# Shaping an antibody interface on a Gordonia HNH endonuclease

The surface this antibody Fv covers on the Gordonia HNH endonuclease is helical. It mixes small glycines and alanines with larger hydrophobic residues and charged side chains, most of them acidic.

Target sequence: MTVRVHVDLDDLDELVRVLTGVVDDLPAITTDLGAALAEAGIAFGIDPAADVLRPRFADAGRMALDALGAVEAVMREHIMRVDAAGEWLRTADICAKPLAGTRGEGLSQ

Starting Fv: VH: QVQLQQPGAELVKPGASVKLSCKASGYIFAFSTMNWVKQRPGQGLEWIGNIFTYFGRIHYNEKFKNKATLTVDTSSSTAYMQLSSLTSDDSAVYYCANIPFSRAYWGQGTLVTVSA VL: DIVMTQAAPSVPVTPGESVSISCRSSKSPPRRRRSYKLYWFLQRPGQSPQLLIYRASKRYSGVPDRFSGSGSGTAFTLRISRVEAEDVGVYYCLQDRPFLLTFGAGTKLELK

Folding the sequences together gives this model.
């Protein structure tokens, strides 16, 4: 069985663009989460119960912020690798294209 | 009670640098974003930049990118702004501000006077 | 990049009058938002700014109900009914776009 893989370079570029748009939203989401956590921390006040609850709330907040940071880092690495693969394929395709493209276009017009 | 404490005044010479402090209390400093704002005498408010404490992410107004340097010290709950290569145009009140979704907290401002 | 325009630099008033202060953003909000975080501040002479309105229309705690905010998209209005002498000062709008905070130039409320 022979598997033939075709890559539409325009579709790959659009995927990179879409993923970049999504990942570029993450820093704003992360700072908004930080603002919400800081504001919610004010609600504990100065009561003795707050001294018990505030550290646990802060630990959960750090875990949430760390998770968003990790998602951003992984997504940016994957986007970088997809973009690099697209450049490699584009370079290889350009070197092969002159014979195929000229023939097809010249006859059908 | 949220407080942002700033020194009242700094007198500095042209060409020098100054490091302004903003000590925070009453909220979880590690999760917050600190903003810095300039106001020249008789003029409006001008945003300089901010720093998100948890990741140390800094954003500057392009106008101030080569003038201001923002840092934080989480252990002392203190934000800093260093102003470099001071000129008379840098004479102003400088505020720190924490502006979460439904609240805004301002320091009292530090008056920086650049005078020979 | 973004300009927040307060068209009137000064508004003279008589106590008891109602006034409106406008603020316009040069850019539309992103697709997923009806407006960016939009704030109104009052700065009285010799004081730090104080928050009046957040999220364009929400009154901050302790702010009298004669202050109200409205608008969305690119156009916003602060309304002050029955102005009092203590309302004198400069009113600023602030738009908090991710990683860019932009103040309007201010509108000074002055007694006639």
């Amino acid at each position: 069985m022979t598997v033939r893989v075709h890559v539409d370079l325009d579709d790959l570029d659009e995927l990179v663009r879409v993923l970049t748009g999504v990942v570029d939203d993450l820093p704003a989401i992360t700072t908004d989460l930080g603002a919400a956590l800081a504001e919610a921390g004010i609600a504990f006040g100065i009561d003795p119960a707050a001294d018990v609850l505030r550290p646990r709330f802060a630990d959960a907040g750090r875990m949430a912020l760390d998770a968003l940071g990790a998602v951003e880092a992984v997504m940016r690495e994957h986007i970088m690798r997809v973009d690099a693969a697209g450049e490699w394929l584009r370079t290889a395709d350009i070197c092969a294209k002159p014979l195929a493209g000229t023939r097809g276009e010249g006859l059908s017009q | 009670q949220v407080q942002l404490q700033q020194p009242g005044a700094e007198l500095v010479k042209p060409g020098a640098s100054v490091k302004l402090s903003c000590k925070a209390s009453g909220y979880i400093f590690a999760f917050s974003t600190m903003n810095w704002v300039k106001q020249r005498p008789g003029q409006g408010l001008e945003w300089i930049g901010n720093i998100f404490t948890y990741f140390g992410r800094i954003h500057y107004n392009e106008k101030f990118k080569n003038k201001a340097t923002l840092t934080v010290d989480t252990s002392s709950s203190t934000a800093y702004m260093q102003l470099s290569s001071l000129t008379s145009d840098d004479s102003a009140v400088y505020y720190c501000a924490n502006i979460p979704f439904s609240r805004a907290y301002w320091g009292q401002g530090t008056l920086v006077t650049v005078s020979a | 990049d973004i300009v927040m325009t307060q068209a009137a630099p000064s508004v003279p008033v008589t106590p008891g009058e109602s006034v409106s202060i406008s603020c316009r953003s040069s850019k539309s909000p992103p697709r997923r938002r009806r407006s960016y975080k939009l704030y109104w501040f009052l700065q009285r002479p010799g004081q730090s700014p104080q928050l009046l309105i957040y999220r364009a229309s929400k009154r901050y705690s302790g702010v009298p109900d004669r202050f109200s905010g409205s608008g969305s998209g690119t156009a916003f209005t602060l309304r002050i009914s029955r102005v009092e002498a203590e309302d004198v000062g400069v009113y600023y709008c602030l738009q908090d776009r991710p990683f860019l905070l932009t103040f309007g130039a201010g509108t000074k409320l002055e007694l006639k």

All structures and changes in binding described here are computed, not measured. Antibody residues carry H: or L: for the heavy or light chain, and target residues have no prefix. Numbering runs sequentially along each chain, following no antibody scheme. Each variant is made from, and compared with, the best design so far, called the incumbent.

## 1. Position H:52

F to V at position H:52 reduces predicted binding. The phenylalanine lies against T30, T31 and G34, whereas valine only grazes T31. Other contacts shift too, but the likely cause is that valine is too short to cover this stretch of helix. The starting design remains the incumbent.

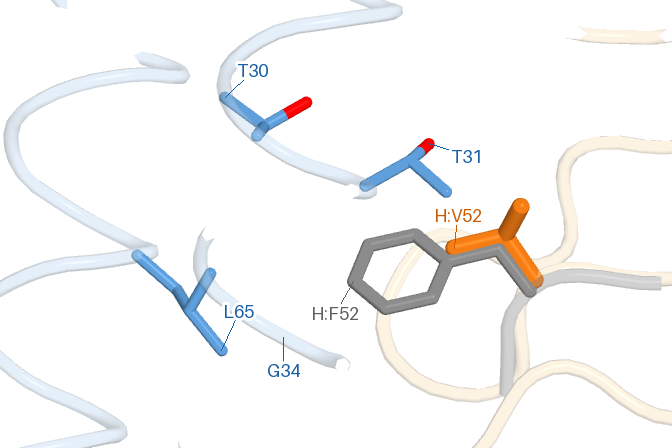
F to V at H:52 beside T30, T31 and G34, with the old side chain gray, the new one orange and target residues blue. Only one of the repeated predictions is pictured each time, with dashes for its possible hydrogen bonds; the text follows the consensus of the predictions, so the two can differ.

## 2. Position H:100

P to L at position H:100 improves predicted binding. Proline scarcely reaches A35 and E39, while leucine packs against both. Its neighbour H:F101 also gains contact with A35 and a backbone hydrogen bond to E39. Longer reach and a less constrained backbone may both help. This variant becomes the incumbent.

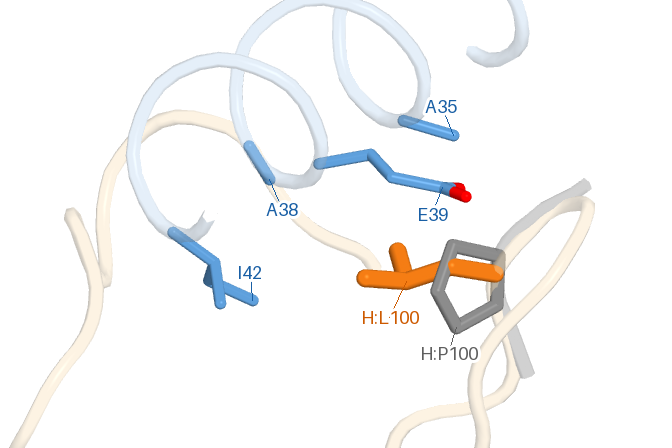
P to L at H:100 beside A35 and E39.

## 3. Position H:101

F to P at position H:101 leaves predicted binding unchanged. Proline keeps contact with A35 and rests against E39, but gives up D32, A36 and the backbone hydrogen bond to E39. The aromatic ring appears dispensable, though without a gain the incumbent stands.

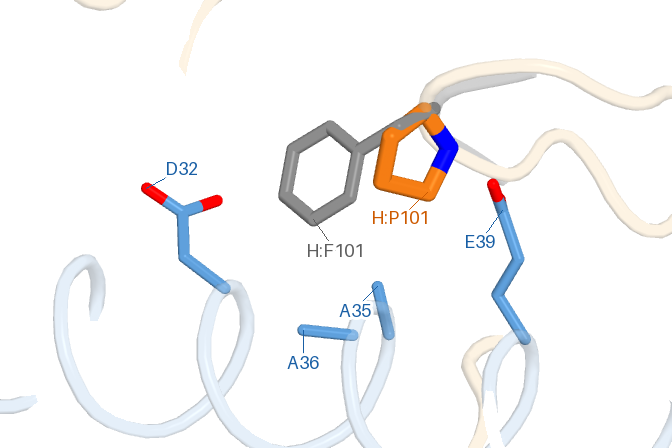
F to P at H:101 with D32, A35, A36 and E39.

## 4. Position H:102

With S to T at position H:102, predicted affinity holds steady. Both residues hydrogen-bond to E39 through backbone and hydroxyl, so the local chemistry is preserved. A salt bridge from L:R32 to D32 disappears at no evident cost. Serine stays.

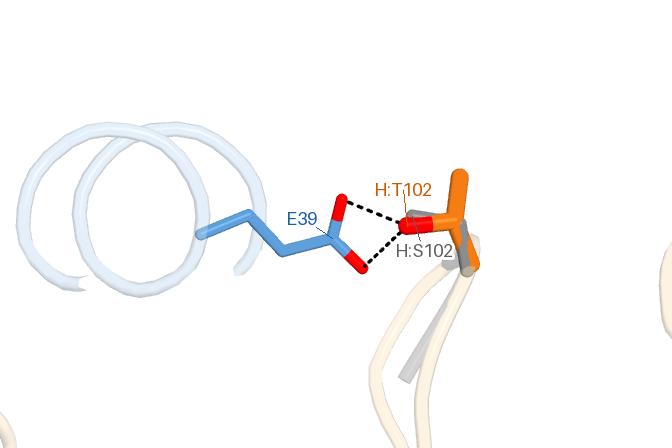
S to T at H:102 beside E39.

## 5. Positions H:52, H:54 and H:100

Combining F to D at H:52, Y to H at H:54 and L to K at H:100 causes a large predicted loss. The variant cannot be placed reliably on the target, so its contacts are unknown. Putting charges where phenylalanine and leucine provided hydrophobic packing is plausibly costly, but no substitution can be singled out.

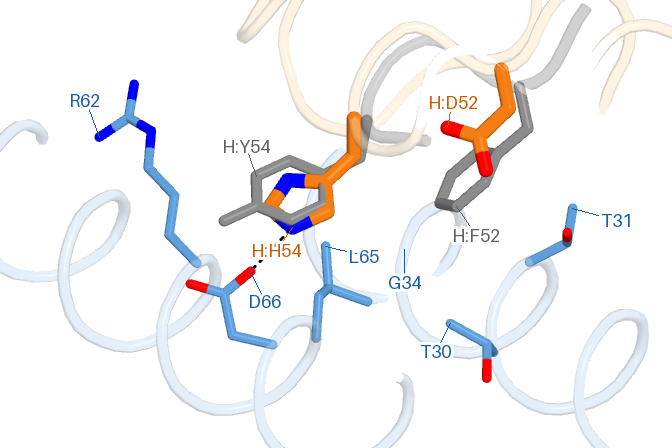
F to D at H:52 and Y to H at H:54 with T30, T31, R62 and D66.

## 6. Positions H:32, H:53 and H:102

With S to A at H:32, T to P at H:53 and S to T at H:102, predicted affinity rises. Their own contacts hardly change: H:32 brushes A38, H:53 has no lasting partner, and H:102 still bonds to E39. Nearby, however, H:F31 gains a backbone-to-backbone hydrogen bond with A35, and H:F55 reaches L65.

Since the H:102 substitution was neutral alone, the other two may help by adjusting loop shape. All three pass into the new incumbent.

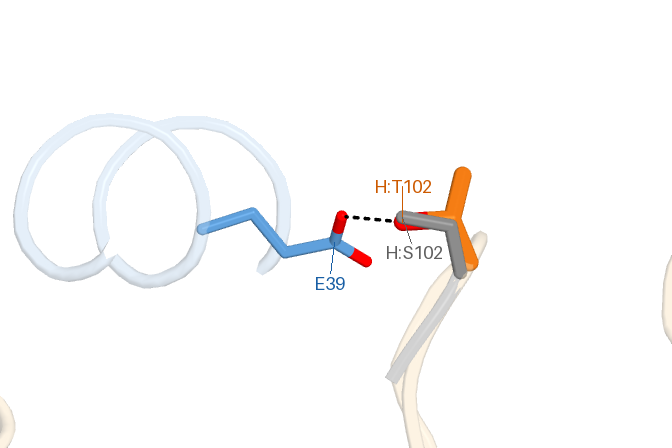
S to T at H:102 with E39.

## 7. Positions H:31, H:57 and L:33

A variant with F to L at H:31, R to G at H:57 and R to K at L:33 is predicted to bind more weakly. Leucine retains G34, L37 and A38 but misses A58, G61, R62 and L65, which the ring also covered. Glycine forfeits contact with P27 and the salt bridge to E72. Either loss could matter, while neither residue at L:33 engages the target steadily.

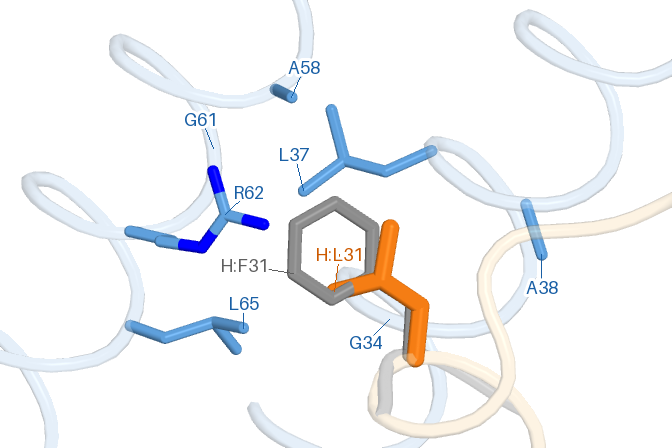
F to L at H:31 among G34, L37, A38, A58, G61, R62 and L65.

## 8. Position H:105

Y to W at position H:105 makes no appreciable difference to predicted binding. Either ring rests on I42, while H:V2 loses its contact with that residue. The larger ring seems to add nothing, and tyrosine is retained.

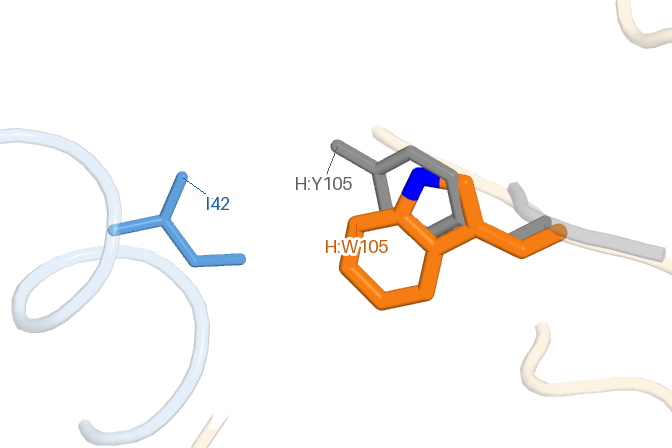
Y to W at H:105 beside I42.

## 9. Position H:101

After F to L at position H:101, predicted binding is unchanged. Leucine reproduces the packing on D32, A35 and A36 and the backbone bond to E39, and H:R103 adds its own backbone bond to E39. An aliphatic side chain apparently suffices, but the incumbent stands.

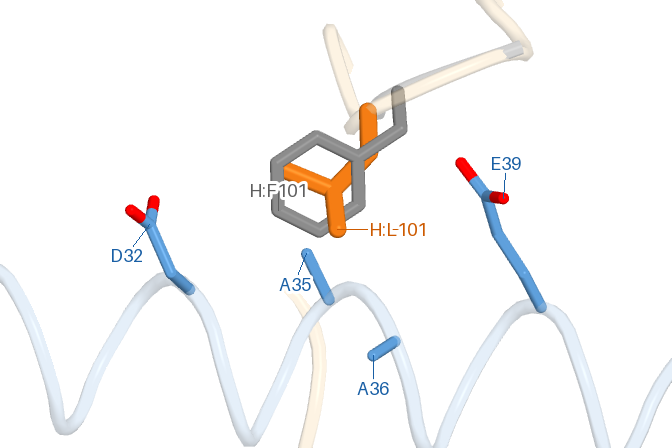
F to L at H:101 with D32, A35, A36 and E39.

## 10. Positions H:31, H:54 and L:98

With F to S at H:31, Y to W at H:54 and P to L at L:98, predicted affinity falls sharply. Serine hydrogen-bonds to the G34 backbone but abandons most of the ring's packing. Tryptophan keeps the bond to D66 yet loses the one to the R62 backbone, and L:98 leaves A28. H:F52 and H:F55 also lose L65. New hydrogen bonds from H:R57 to T30 and T31 evidently cannot compensate.

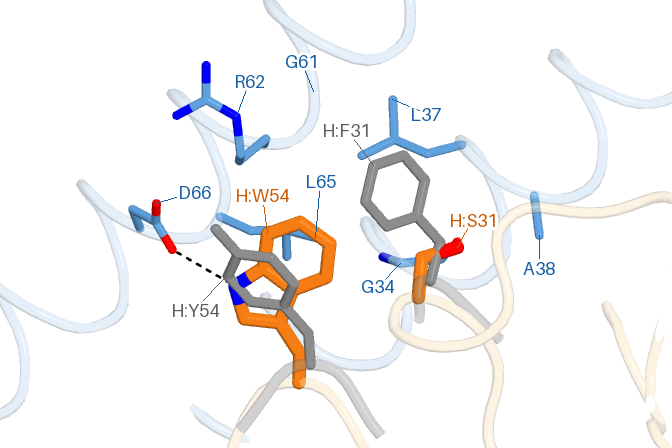
F to S at H:31 and Y to W at H:54 with G34, R62, L65 and D66.

## 11. Positions H:31, H:103 and L:98

F to L at H:31, R to V at H:103 and P to L at L:98 together greatly reduce predicted binding. Leucine at H:31 again covers only G34, L37 and A38. Valine touches E39 but loses the salt bridge and I42, and L:98 parts from A28. The damage may be shared among these sites.

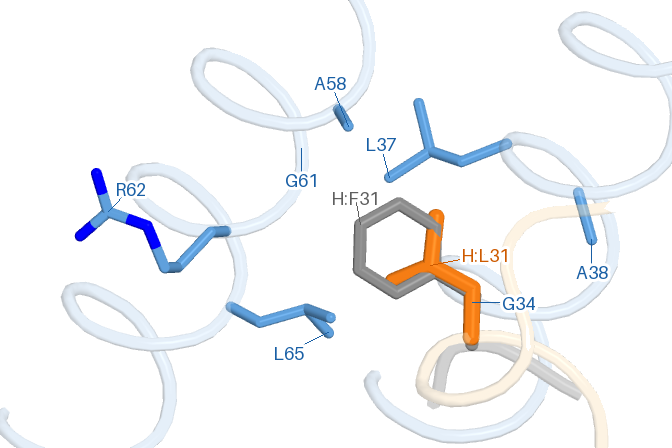
F to L at H:31 with G34, L37, A38, R62 and L65.

## 12. Positions H:54, H:100 and L:98

The variant carrying Y to K at H:54, L to M at H:100 and P to G at L:98 is predicted to bind worse. Lysine forms a salt bridge with D66 but loses R62. Methionine trades A35 for I42, glycine leaves A28, and neighbouring rings lose contact with A38 and L65. The new charge pair seems insufficient to repay the lost packing.

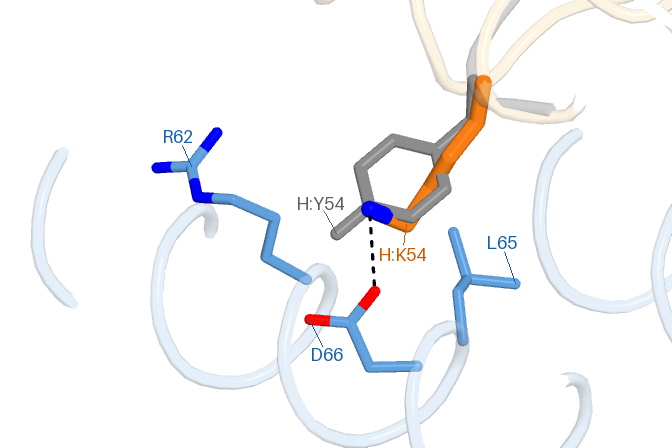
Y to K at H:54 beside R62, L65 and D66.

## 13. Position H:103

R to Q at position H:103 leaves predicted affinity about level. Glutamine loses I42 and the E39 salt bridge, but still lies against E39 and gains a backbone hydrogen bond to it. Meanwhile L:R32 pairs with D25. The charge at H:103 appears nonessential, although arginine is kept.

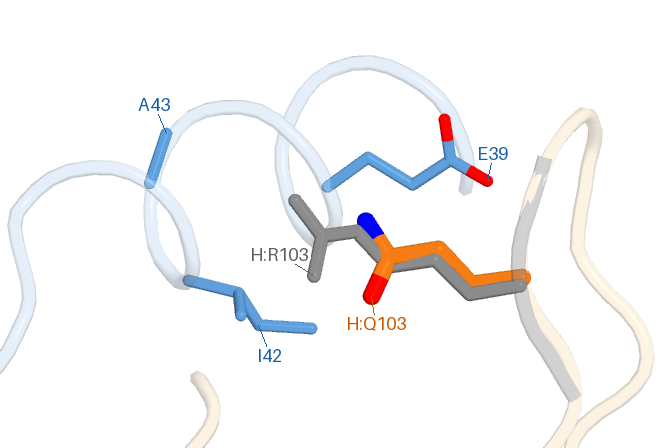
R to Q at H:103 with E39, I42 and A43.

## 14. Positions H:32, H:57 and H:105

A to I at H:32, R to S at H:57 and Y to W at H:105 give a predicted loss. Isoleucine packs more fully on A38, but H:F31 loses its bond to A35. Serine reaches neither P27 nor E72. Tryptophan keeps I42 while H:V2 and H:Y27 lose it. Because tryptophan was neutral alone, suspicion falls on the other two substitutions.

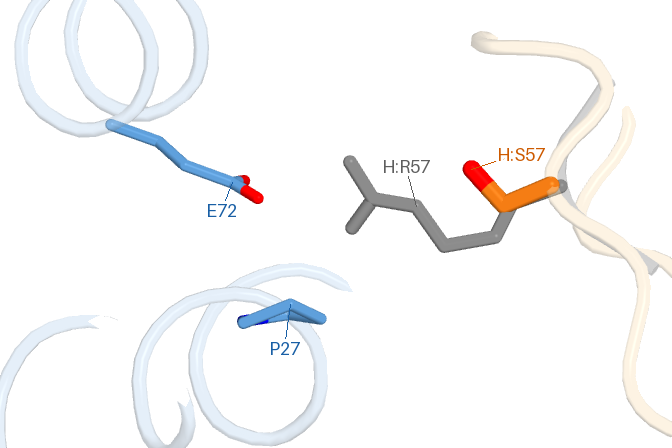
R to S at H:57 with P27 and E72.

## 15. Positions H:31, H:54 and H:100

With F to H at H:31, Y to Q at H:54 and L to R at H:100, the Fv is predicted to bind far more weakly. No dependable bound arrangement emerges, so contacts cannot explain the result. Making all these packing residues more polar at once is a plausible cause.

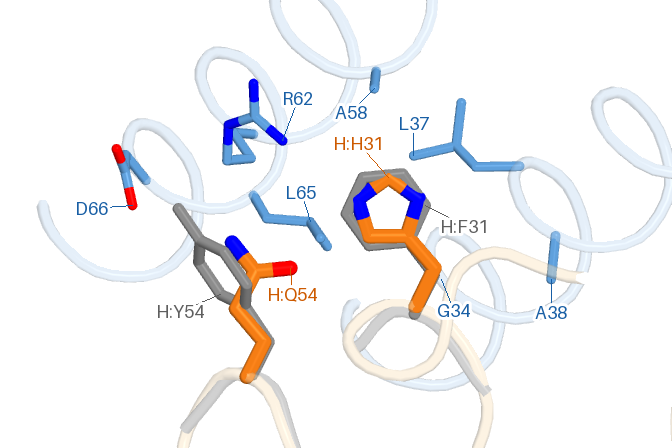
F to H at H:31 and Y to Q at H:54, overlaid on the incumbent's pose, with G34, R62, L65 and D66.

## 16. Positions H:101, L:33 and L:100

F to L at H:101, R to Y at L:33 and L to R at L:100 leave predicted binding unchanged. Leucine again preserves the H:101 contacts, tyrosine adds packing and a hydrogen bond to D32, and L:100 stays out of steady contact. H:F31 loses its bond to A35, perhaps offsetting the additions. None is adopted.

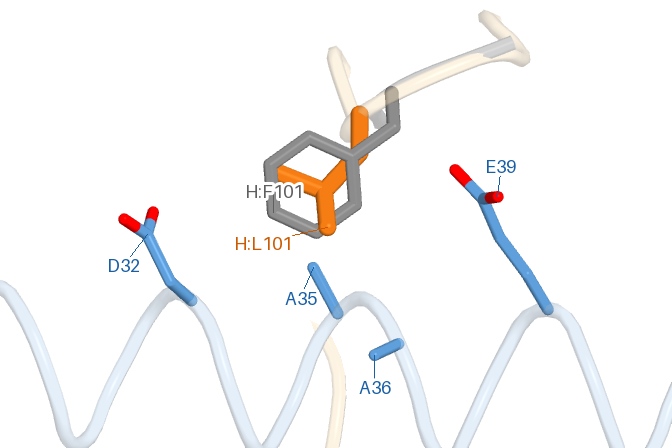
F to L at H:101 beside D32, A35, A36 and E39.

## 17. Positions H:54, H:101 and H:102

After Y to R at H:54, F to Y at H:101 and T to V at H:102, predicted affinity falls. Arginine pairs with D66 but brings its positive charge close to R62, and valine lacks the hydroxyl that bonded to E39. These costs may outweigh the new hydrogen bond from H:Y101 to D32.

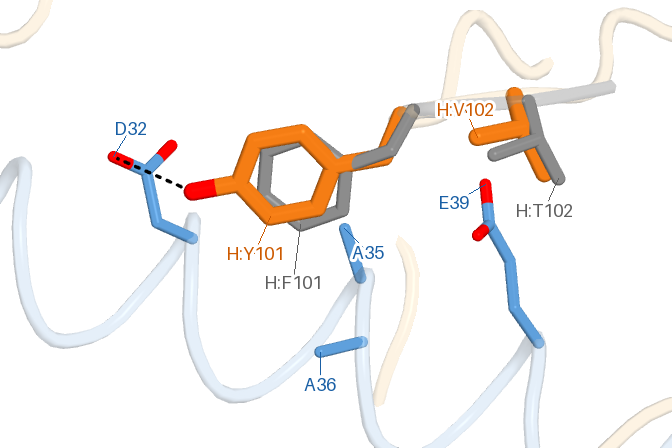
F to Y at H:101 and T to V at H:102 with D32, A35, A36 and E39.

## 18. Position H:100

L to F at position H:100 brings neither a predicted gain nor a loss. The ring keeps A35 and E39 and extends to A38 and I42, but H:F31 loses A38. The extra bulk may partly just redistribute packing, and leucine stays.

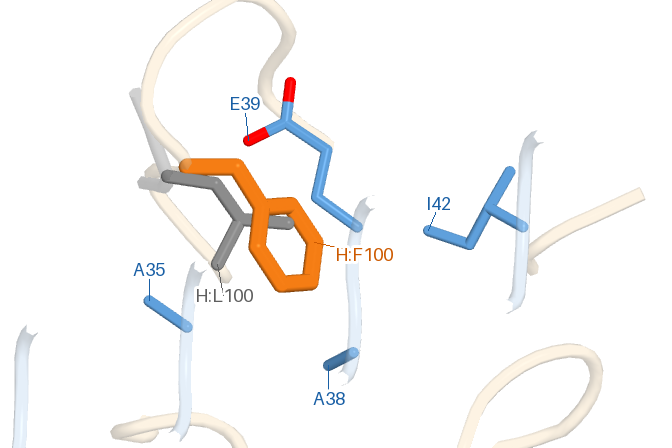
L to F at H:100 with A35, A38, E39 and I42.

## What the target asks of a binder

The best design is variant 6, which is predicted to bind far more tightly than the starting Fv. It carries S to A at H:32, T to P at H:53, P to L at H:100 and S to T at H:102.

Final Fv: VH: QVQLQQPGAELVKPGASVKLSCKASGYIFAFATMNWVKQRPGQGLEWIGNIFPYFGRIHYNEKFKNKATLTVDTSSSTAYMQLSSLTSDDSAVYYCANILFTRAYWGQGTLVTVSA VL: DIVMTQAAPSVPVTPGESVSISCRSSKSPPRRRRSYKLYWFLQRPGQSPQLLIYRASKRYSGVPDRFSGSGSGTAFTLRISRVEAEDVGVYYCLQDRPFLLTFGAGTKLELK

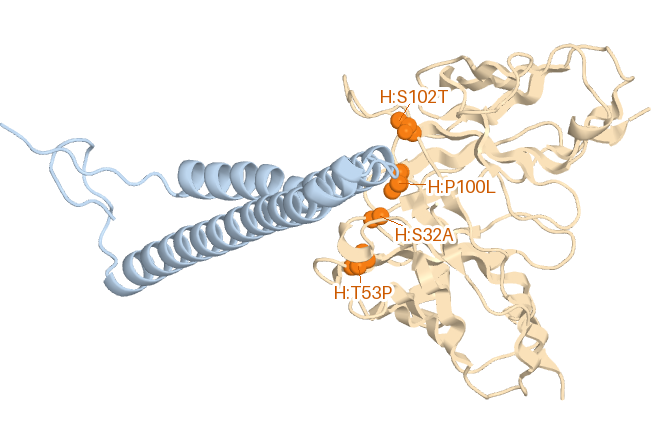
The final complex, with the target pale blue, the binder pale orange and side chains that differ from the start as orange spheres.

The predictions favor aromatic coverage of the helical surface around G34 and L65. H:F31 spans from G34 to L65, H:F52 covers T30 and T31, and H:F55 lies alongside. H:Y54 combines packing with hydrogen bonds to D66 and the R62 backbone. Only H:52 is tested alone, so the case for H:31 and H:54 rests on combined substitutions.

Near A35 and E39, they favor leucine or phenylalanine over proline at H:100, with a hydroxyl at H:102 probably useful. H:A32 and H:P53 are worth keeping together, as are H:R57 facing E72 and L:P98 against A28, though none is tested in isolation. Positions H:101, H:103 and H:105 tolerate the single substitutions tried.

The predictions discourage shrinking the central rings or exchanging packing residues for charged ones, even where a new salt bridge to D66 can form.